# Changing an antibody Fv against yeast LST7

Target, LST7 from Saccharomyces cerevisiae: MSSTVISLAHFCDKHGPRIISVTQSAEKGTLGEELLVPDYPTESYCESCLLQFPEESTRSMRCFIEDVPFITTQYSSIRYQLLNSIIKRAFSEETMIYDNMPFIFFDDLRGLNLVIGFKLYDENARGNERRYCFILTVDSRSHDDSMKMLSEHWNFIIGGFDKMIAYIKNIHKSEFLGKNKTVENNLETLNNNAFIGSYLRANKSKFGRNLVSLTDDKFLFVRIHKWNSFLLHTVMNENKLP

Starting Fv, numbered sequentially along each chain: VH: QITLKESGPTLVKPTQTLTLTCTFSGFSLSTSGVAVSWIRQPPGKALEWLALIYWDDSKYYNPSLKSRLTVTKDTSKNQVVLTMTNMDPVDTATYYCARLEDYTYFDSWGQGTLVTVSS VL: DIQMTQSPSSLSTSVGDRVTITCRASQGISSYLAWYQQKPGKAPKLLIYEASSLESGVASRFSGSGSGTDFTFTISSLQPEDVATYFCQQFYSYPRTFGQGTKLEIK

In silico complex, binder last:
């Protein structure tokens, strides 16, 4: 079991802090099947909380980099309570300003955590915004080992998160601009477009949207999985982790 | 490093069943979102997608040919098998197997095998 | 089924020339389009994925653009080794469908 994981979390209007995905590695040469099980119920999750792959039958993805399995799931069945505590702390931090500025917290219970928060515009959300963060969690055998790993890979990890955040923001901006043009065209063809548009927005504000919907990119979580797997693999190789 | 190779008969008589095997290396059907697909190309004509099978055994077939096609896999042998019933001379084509990665497009192709259907 | 229509069906031009091939989808497919090169007697080779992204190891003279229904494939300066048939393919939905191909020859 890897002691280092990458999580994507958000603050849900209905459920508060929730993990959307966690990426973990297993031992080189194995299939990592212990990280795929057990299946978790999705019927209690709202749309904004769900991890969504293009084929709808599973909420997990597995790839291999140099015979090391990397697995992304909605949550870690082994570390679920720990990760829930971490995201509650991350979203309650007054110093997180969601501007791609990293912050760190550490304690004996939660280990070392590097957090970068960001926001996306969503007219369906409270305050017209959704809050997200990427979290690197180092739950190592010692505090000194965790701090050494983080200090040696600081620029790489932050740069990696920044690139993925920039990607998400760019495709979200493109979808938002495209949707606004469609709304403007429809308003030109209907006499009471403002009332209809307001009525439709009120209905949509009752339904949260996941990142796939916000970006119109049905492969978004595949990209996040592969990128996070790459980041973890690079950190593990350079530090000779597991 | 990724390779795929099609094997099977090169000549089939009308009404017979064609069975083709794709043997591959350099990847595994244990990777999520990976599939092996069968595509054919009649001489001088466009490519036509036939079928694919995913890592989790999910299968998709071209609707126009679905009643004639069966695709199966053996993950431990790195093999995918296409069966096509009731062959006709119009089915004469080069048959390819290809890898589909991450639910998307075909990033690696076999060299193809020409199957001729004639009496 | 999403029909993919390529234009032109064949093209003959000189080394060094710019080549443009278009592909039109019968409905919107976002950017979920790939371009393949198939040399005579060989299997197709992926060149461009997701409309505009260059596959690893593919020469930079190849490029793609477009979204929605209209897509363009470009060779900035034709080389002798580029003699081939070029296909577009949508990966928006099933069945996966291909354009009829554009046969490129050198004068």

All structures here are predicted, and every binding outcome is computed from them rather than measured.

## Design 1: VH T to E at position 31 and S to K at position 58

Q: Does this pair improve predicted binding, or is it a liability?

A: It improves predicted binding greatly, and the design becomes the incumbent, the best so far. The starting Fv cannot be placed reliably on LST7. Now VH E31 rests against target F64, while VH K58 lies against target E55 and hydrogen-bonds to target S57. Lysine plausibly suits this acidic loop, though neither change is tested alone.

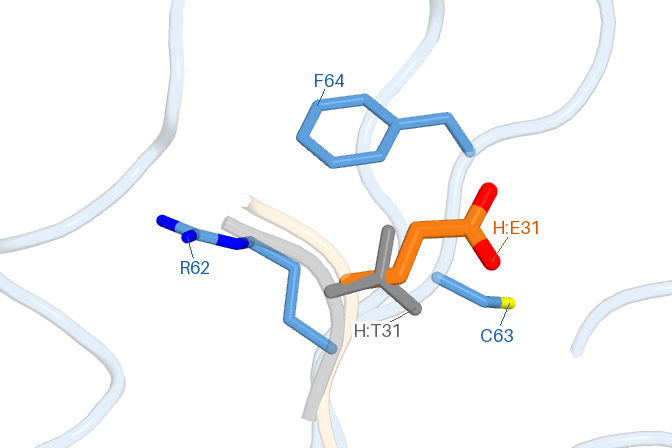
VH T to E at position 31 near target R62, C63 and F64, with the old side chain gray, the new orange and target residues blue. These views use one predicted model apiece and draw its polar contacts as dashes; a bond that most other predictions lack is treated as absent in the text.

## Design 2: VH E to V at position 31 and K to S at position 58

Q: Would these changes help or hurt the modelled interaction?

A: Hurt, so the incumbent stays. VH V31 still meets target F64, but VH S58 only grazes target E55 and loses the hydrogen bond to target S57. Serine may be too short, and contacts gained elsewhere do not compensate.

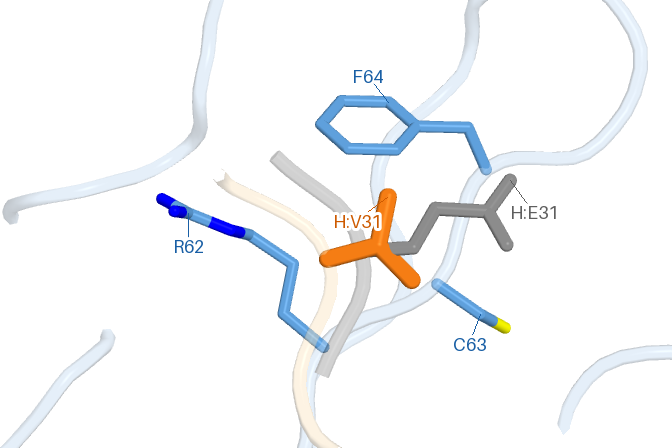
VH E to V at position 31, with target R62, C63 and F64.

## Design 3: VH E to T at position 31, L to S at 52, K to N at 58 and Y to N at 61

Q: What is the net effect on predicted binding?

A: A slight gain, and all four changes carry forward. VH T31 and N58 touch the target more lightly than their predecessors, and VH positions 52 and 61 make no lasting contact before or after. The benefit may be indirect: VL R96 gains a salt bridge to target E55, VL Y94 settles against that glutamate, and VH D102 meets target K226.

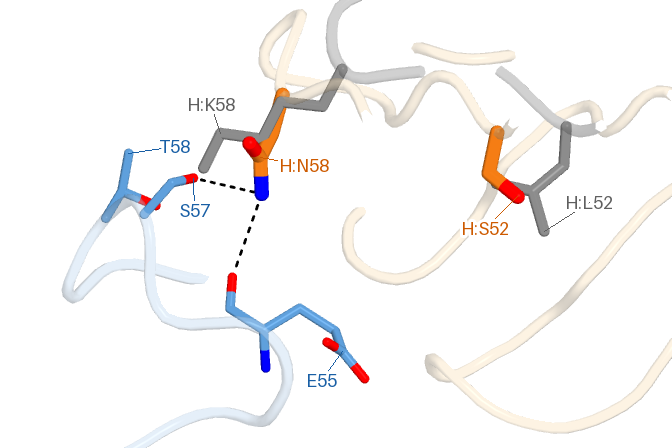
VH K to N at position 58 and L to S at 52, with target E55, S57 and T58.

## Design 4: VH A to S at position 35, N to S at 58 and T to I at 104

Q: Were the binder to carry these changes, how would it fare against the incumbent?

A: Likely far worse, with no reliable placement on the target. In the incumbent, VH T104 sits against target F219, VH N58 brushes target S57, and VH A35 has no stable contact. Isoleucine might crowd target F219, but either serine could also be responsible.

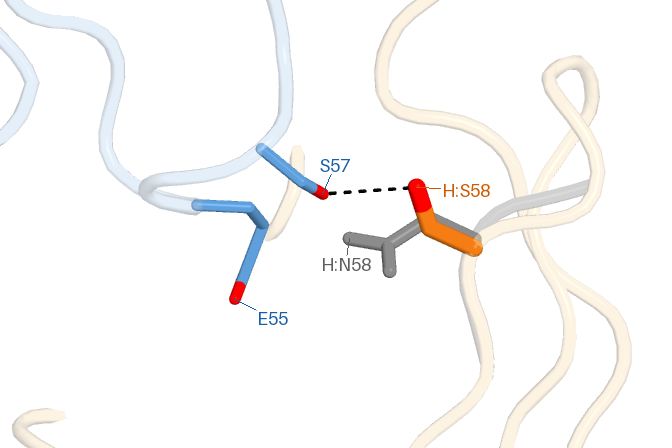
VH N to S at position 58, with target E55 and S57.

## Design 5: VH K to T at position 59

Q: Does threonine here improve predicted binding, or is it a liability?

A: Neither; it is about neutral and is not kept. Neither side chain engages the target consistently, which may be why losing the charge matters little.

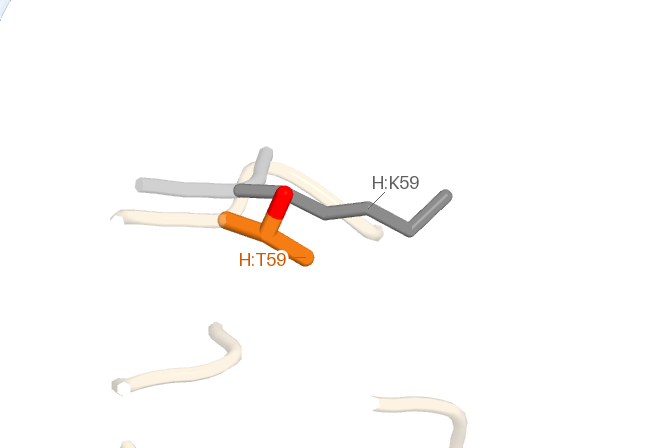
VH K to T at position 59, with no target residue close enough to draw.

## Design 6: VH K to T at position 59 and VL E to Q at position 55

Q: Would this pair help or hurt the modelled interaction?

A: Neither, really, and design 3 remains the incumbent. Both positions lack a steady partner on the target, whether charged or neutral.

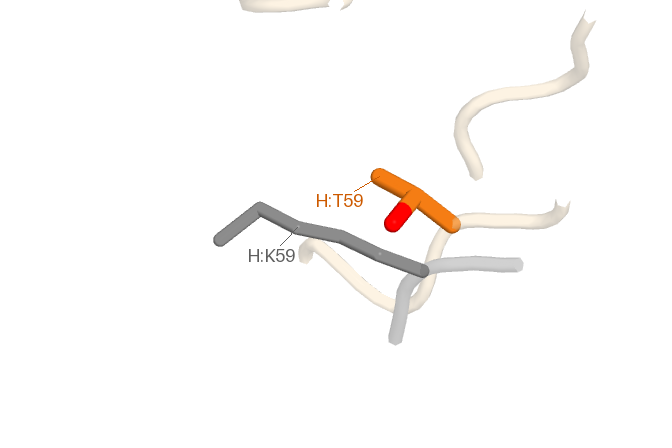
VH K to T at position 59, with no target residue in drawing range.

## Design 7: VH A to R at position 35, D to S at 56 and N to S at 58

Q: What is the net effect of altering the incumbent this way?

A: A large predicted loss, leaving no dependable binding arrangement. In the incumbent, VH D56 hydrogen-bonds to target S57, which VH N58 also skims. Shortening both may release that loop, or the bulky arginine at VH position 35, previously out of contact, may disturb the antibody's own loops.

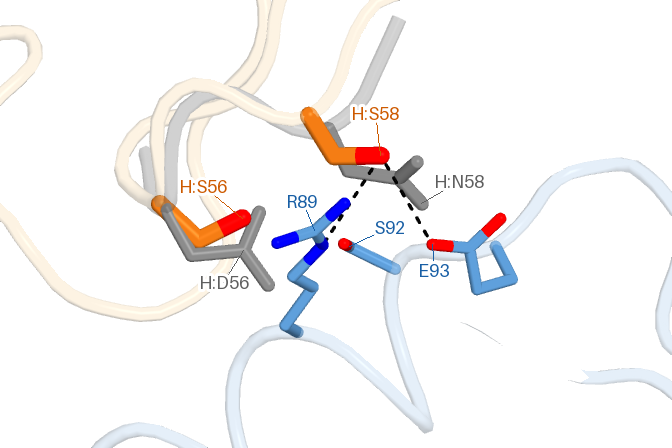
VH N to S at position 58 and D to S at 56, with the incumbent laid onto the new pose near target R89, S92 and E93.

## Design 8: VH N to S at position 58 and Y to F at position 103

Q: How would a binder carrying this pair compare with the incumbent?

A: Likely far worse, again without a trustworthy placement. The incumbent's VH Y103 nestles among target P54, E55, F219 and V222. Phenylalanine keeps the ring but lacks the hydroxyl, which may matter. However, every design that fails to settle also has VH S58, so phenylalanine cannot be singled out.

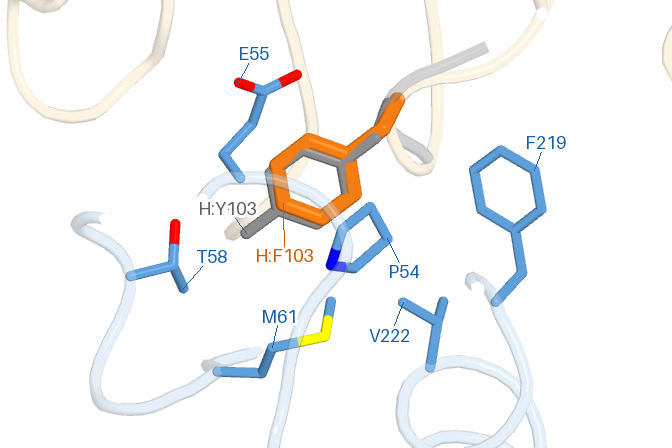
VH Y to F at position 103, with target P54, E55, F219 and V222.

## Design 9: VH S to R at position 30 and N to K at position 58

Q: Do these changes improve predicted binding, or are they a liability?

A: They improve it greatly, giving a new incumbent. VH R30 keeps serine's backbone hydrogen bond to target R62 and its contact with target F64, and also reaches target L31. VH K58 lightly touches target E55, E56 and S57, where asparagine brushed only the last. Extra packing and attraction to the acidic loop are both plausible contributors.

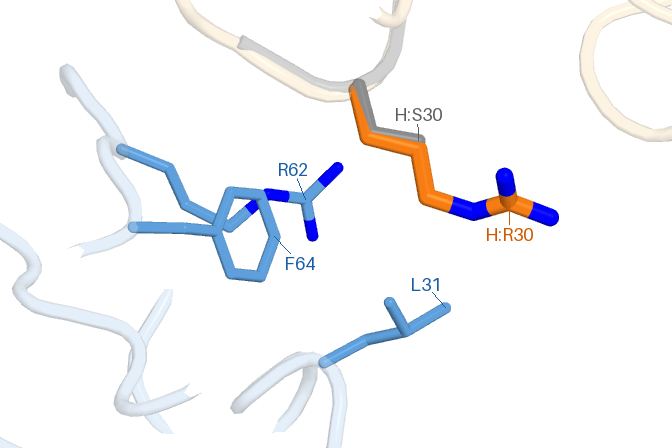
VH S to R at position 30, with target L31, R62 and F64.

## Design 10: VH R to S at position 30, D to N at 56 and K to D at 58

Q: Would these changes help or hurt the modelled interaction?

A: Hurt, and badly. VH S30 no longer reaches target L31, and VH N56 merely grazes target T58, to which aspartate was hydrogen-bonded. VH D58 puts a negative charge beside target E55 and E56, suggesting repulsion. VH Y103 also lets go of target S57, though it gains target F219.

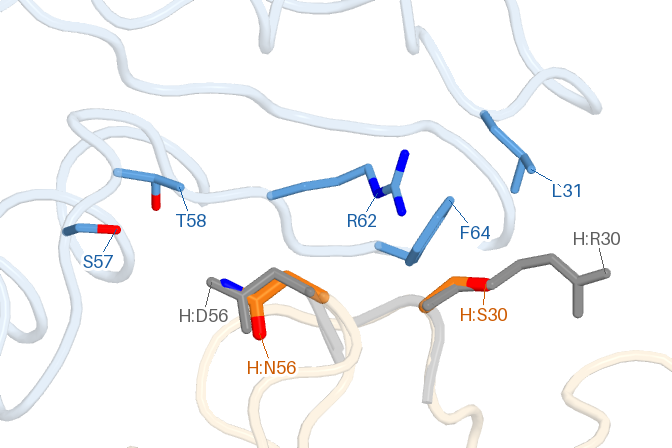
VH R to S at position 30 and D to N at 56, with target L31, S57, T58, R62 and F64.

## Design 11: VH D to R at position 57 and VL S to N at position 30

Q: What is this pair's net effect on predicted binding?

A: Essentially none, so the incumbent stays. VH position 57 has no steady contact either way. VL N30 turns a faint touch on target D216 into hydrogen bonds, and VH K58 and Y60 engage the acidic loop more closely. VH D56 loses its bond to target T58, perhaps offsetting these gains.

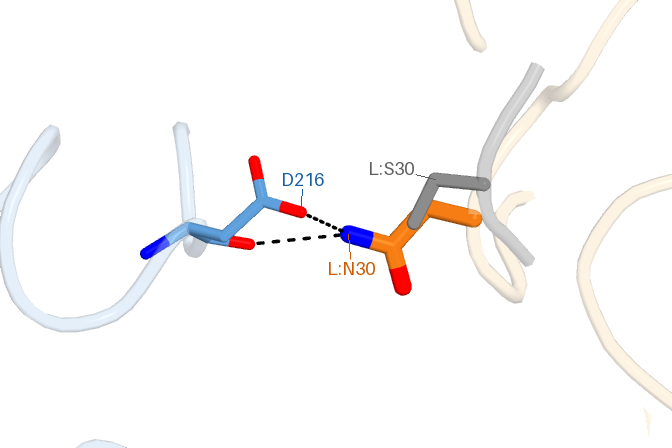
VL S to N at position 30, with target D216.

## Design 12: VH D to E at position 56

Q: Were the binder to carry glutamate here, how would it fare?

A: Likely on par with the incumbent, which stays. The longer acid trades the hydrogen bond to target T58 for glancing contact with target T58 and S60. Target S57 now bonds to VH K58 instead of VH Y103, suggesting that this polar patch can rearrange at little cost.

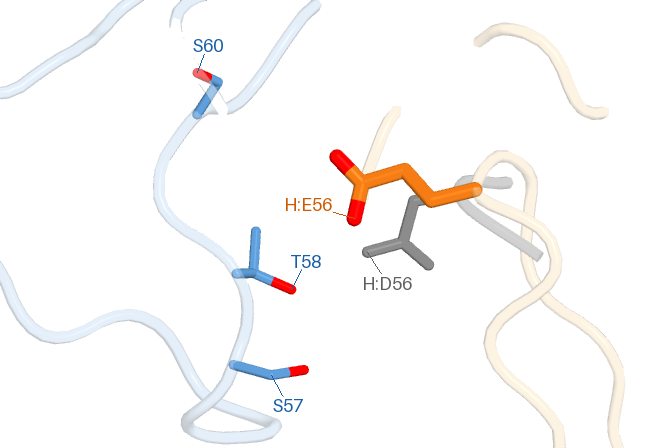
VH D to E at position 56, with target S57, T58 and S60.

## Design 13: VL S to N at position 30

Q: Does this change alone improve predicted binding, or is it a liability?

A: Neither; it is about neutral and is not adopted. Reaching farther than serine, VL N30 again hydrogen-bonds to the backbone and side chain of target D216. Again VH D56 loses its bond to target T58, so the effects may cancel.

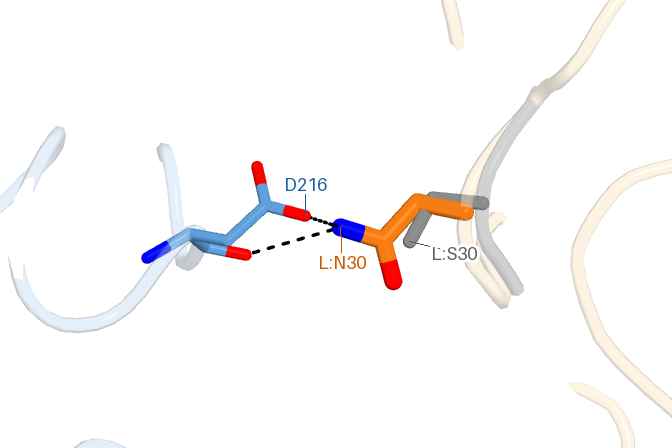
VL S to N at position 30, beside target D216.

## Design 14: VH Y to R at position 60, with VL S to N at position 30 and Y to W at 94

Q: Would these changes help or hurt the modelled interaction?

A: Neither, really. VH R60 replaces a hydrogen bond to the backbone of target E55 with a salt bridge, but VL W94 loses most of tyrosine's contact with that glutamate. VL N30 bonds to target D216 as before. Among other shifts, VH R30 leaves target L31 for a salt bridge with target D67. Gains and losses appear to balance.

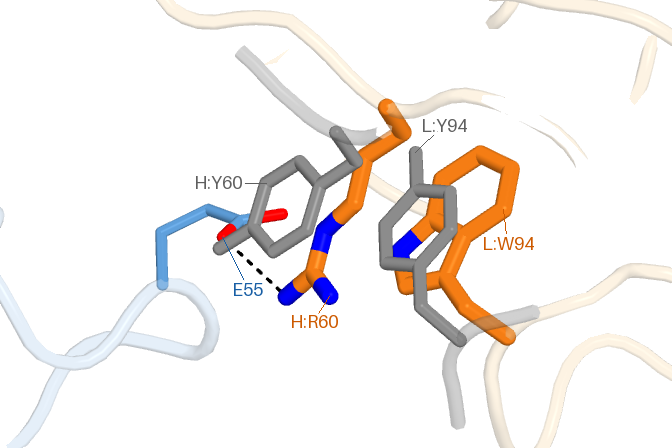
VH Y to R at position 60 and VL Y to W at position 94, with target E55.

## The resulting design

Design 9 is the best overall, predicted to bind far better than the start. Its net changes are all in VH: S to R at position 30, L to S at 52, S to K at 58 and Y to N at 61.

Final Fv: VH: QITLKESGPTLVKPTQTLTLTCTFSGFSLRTSGVAVSWIRQPPGKALEWLASIYWDDKKYNNPSLKSRLTVTKDTSKNQVVLTMTNMDPVDTATYYCARLEDYTYFDSWGQGTLVTVSS VL: DIQMTQSPSSLSTSVGDRVTITCRASQGISSYLAWYQQKPGKAPKLLIYEASSLESGVASRFSGSGSGTDFTFTISSLQPEDVATYFCQQFYSYPRTFGQGTKLEIK

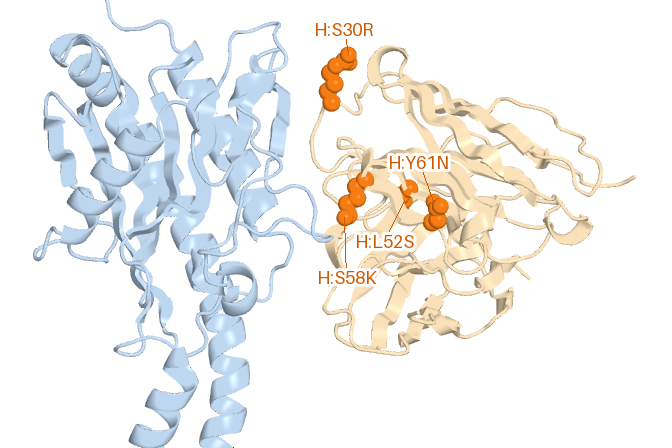
The whole complex, with LST7 pale blue, the binder pale orange and side chains that differ from the start as orange spheres.

## What LST7 wants from a binder

The predictions favor aromatic packing flanked by complementary charges. VH Y103 spans target P54, E55, S57 and V222, while VH T104, VL Y32 and VL F91 gather around target F219. The target's basic helix calls for acids: VH E101 and D102 pair with target K226, and VL E50 with target R223. Along the target strand from M61 to F64, VH R30, T31 and S32 supply packing and backbone hydrogen bonds, with the long arginine extending to target L31.

At the target's acidic loop, the models favor positive and polar partners: VL R96, VL Y94, VH Y60, and lysine or asparagine at VH position 58. Either acid serves at VH position 56. The predictions argue against serine or aspartate at VH position 58 and suggest caution in altering VH A35, Y103 or T104, although all of these were tested only alongside other changes. Extra hydrogen bonds to target D216 bring no predicted gain.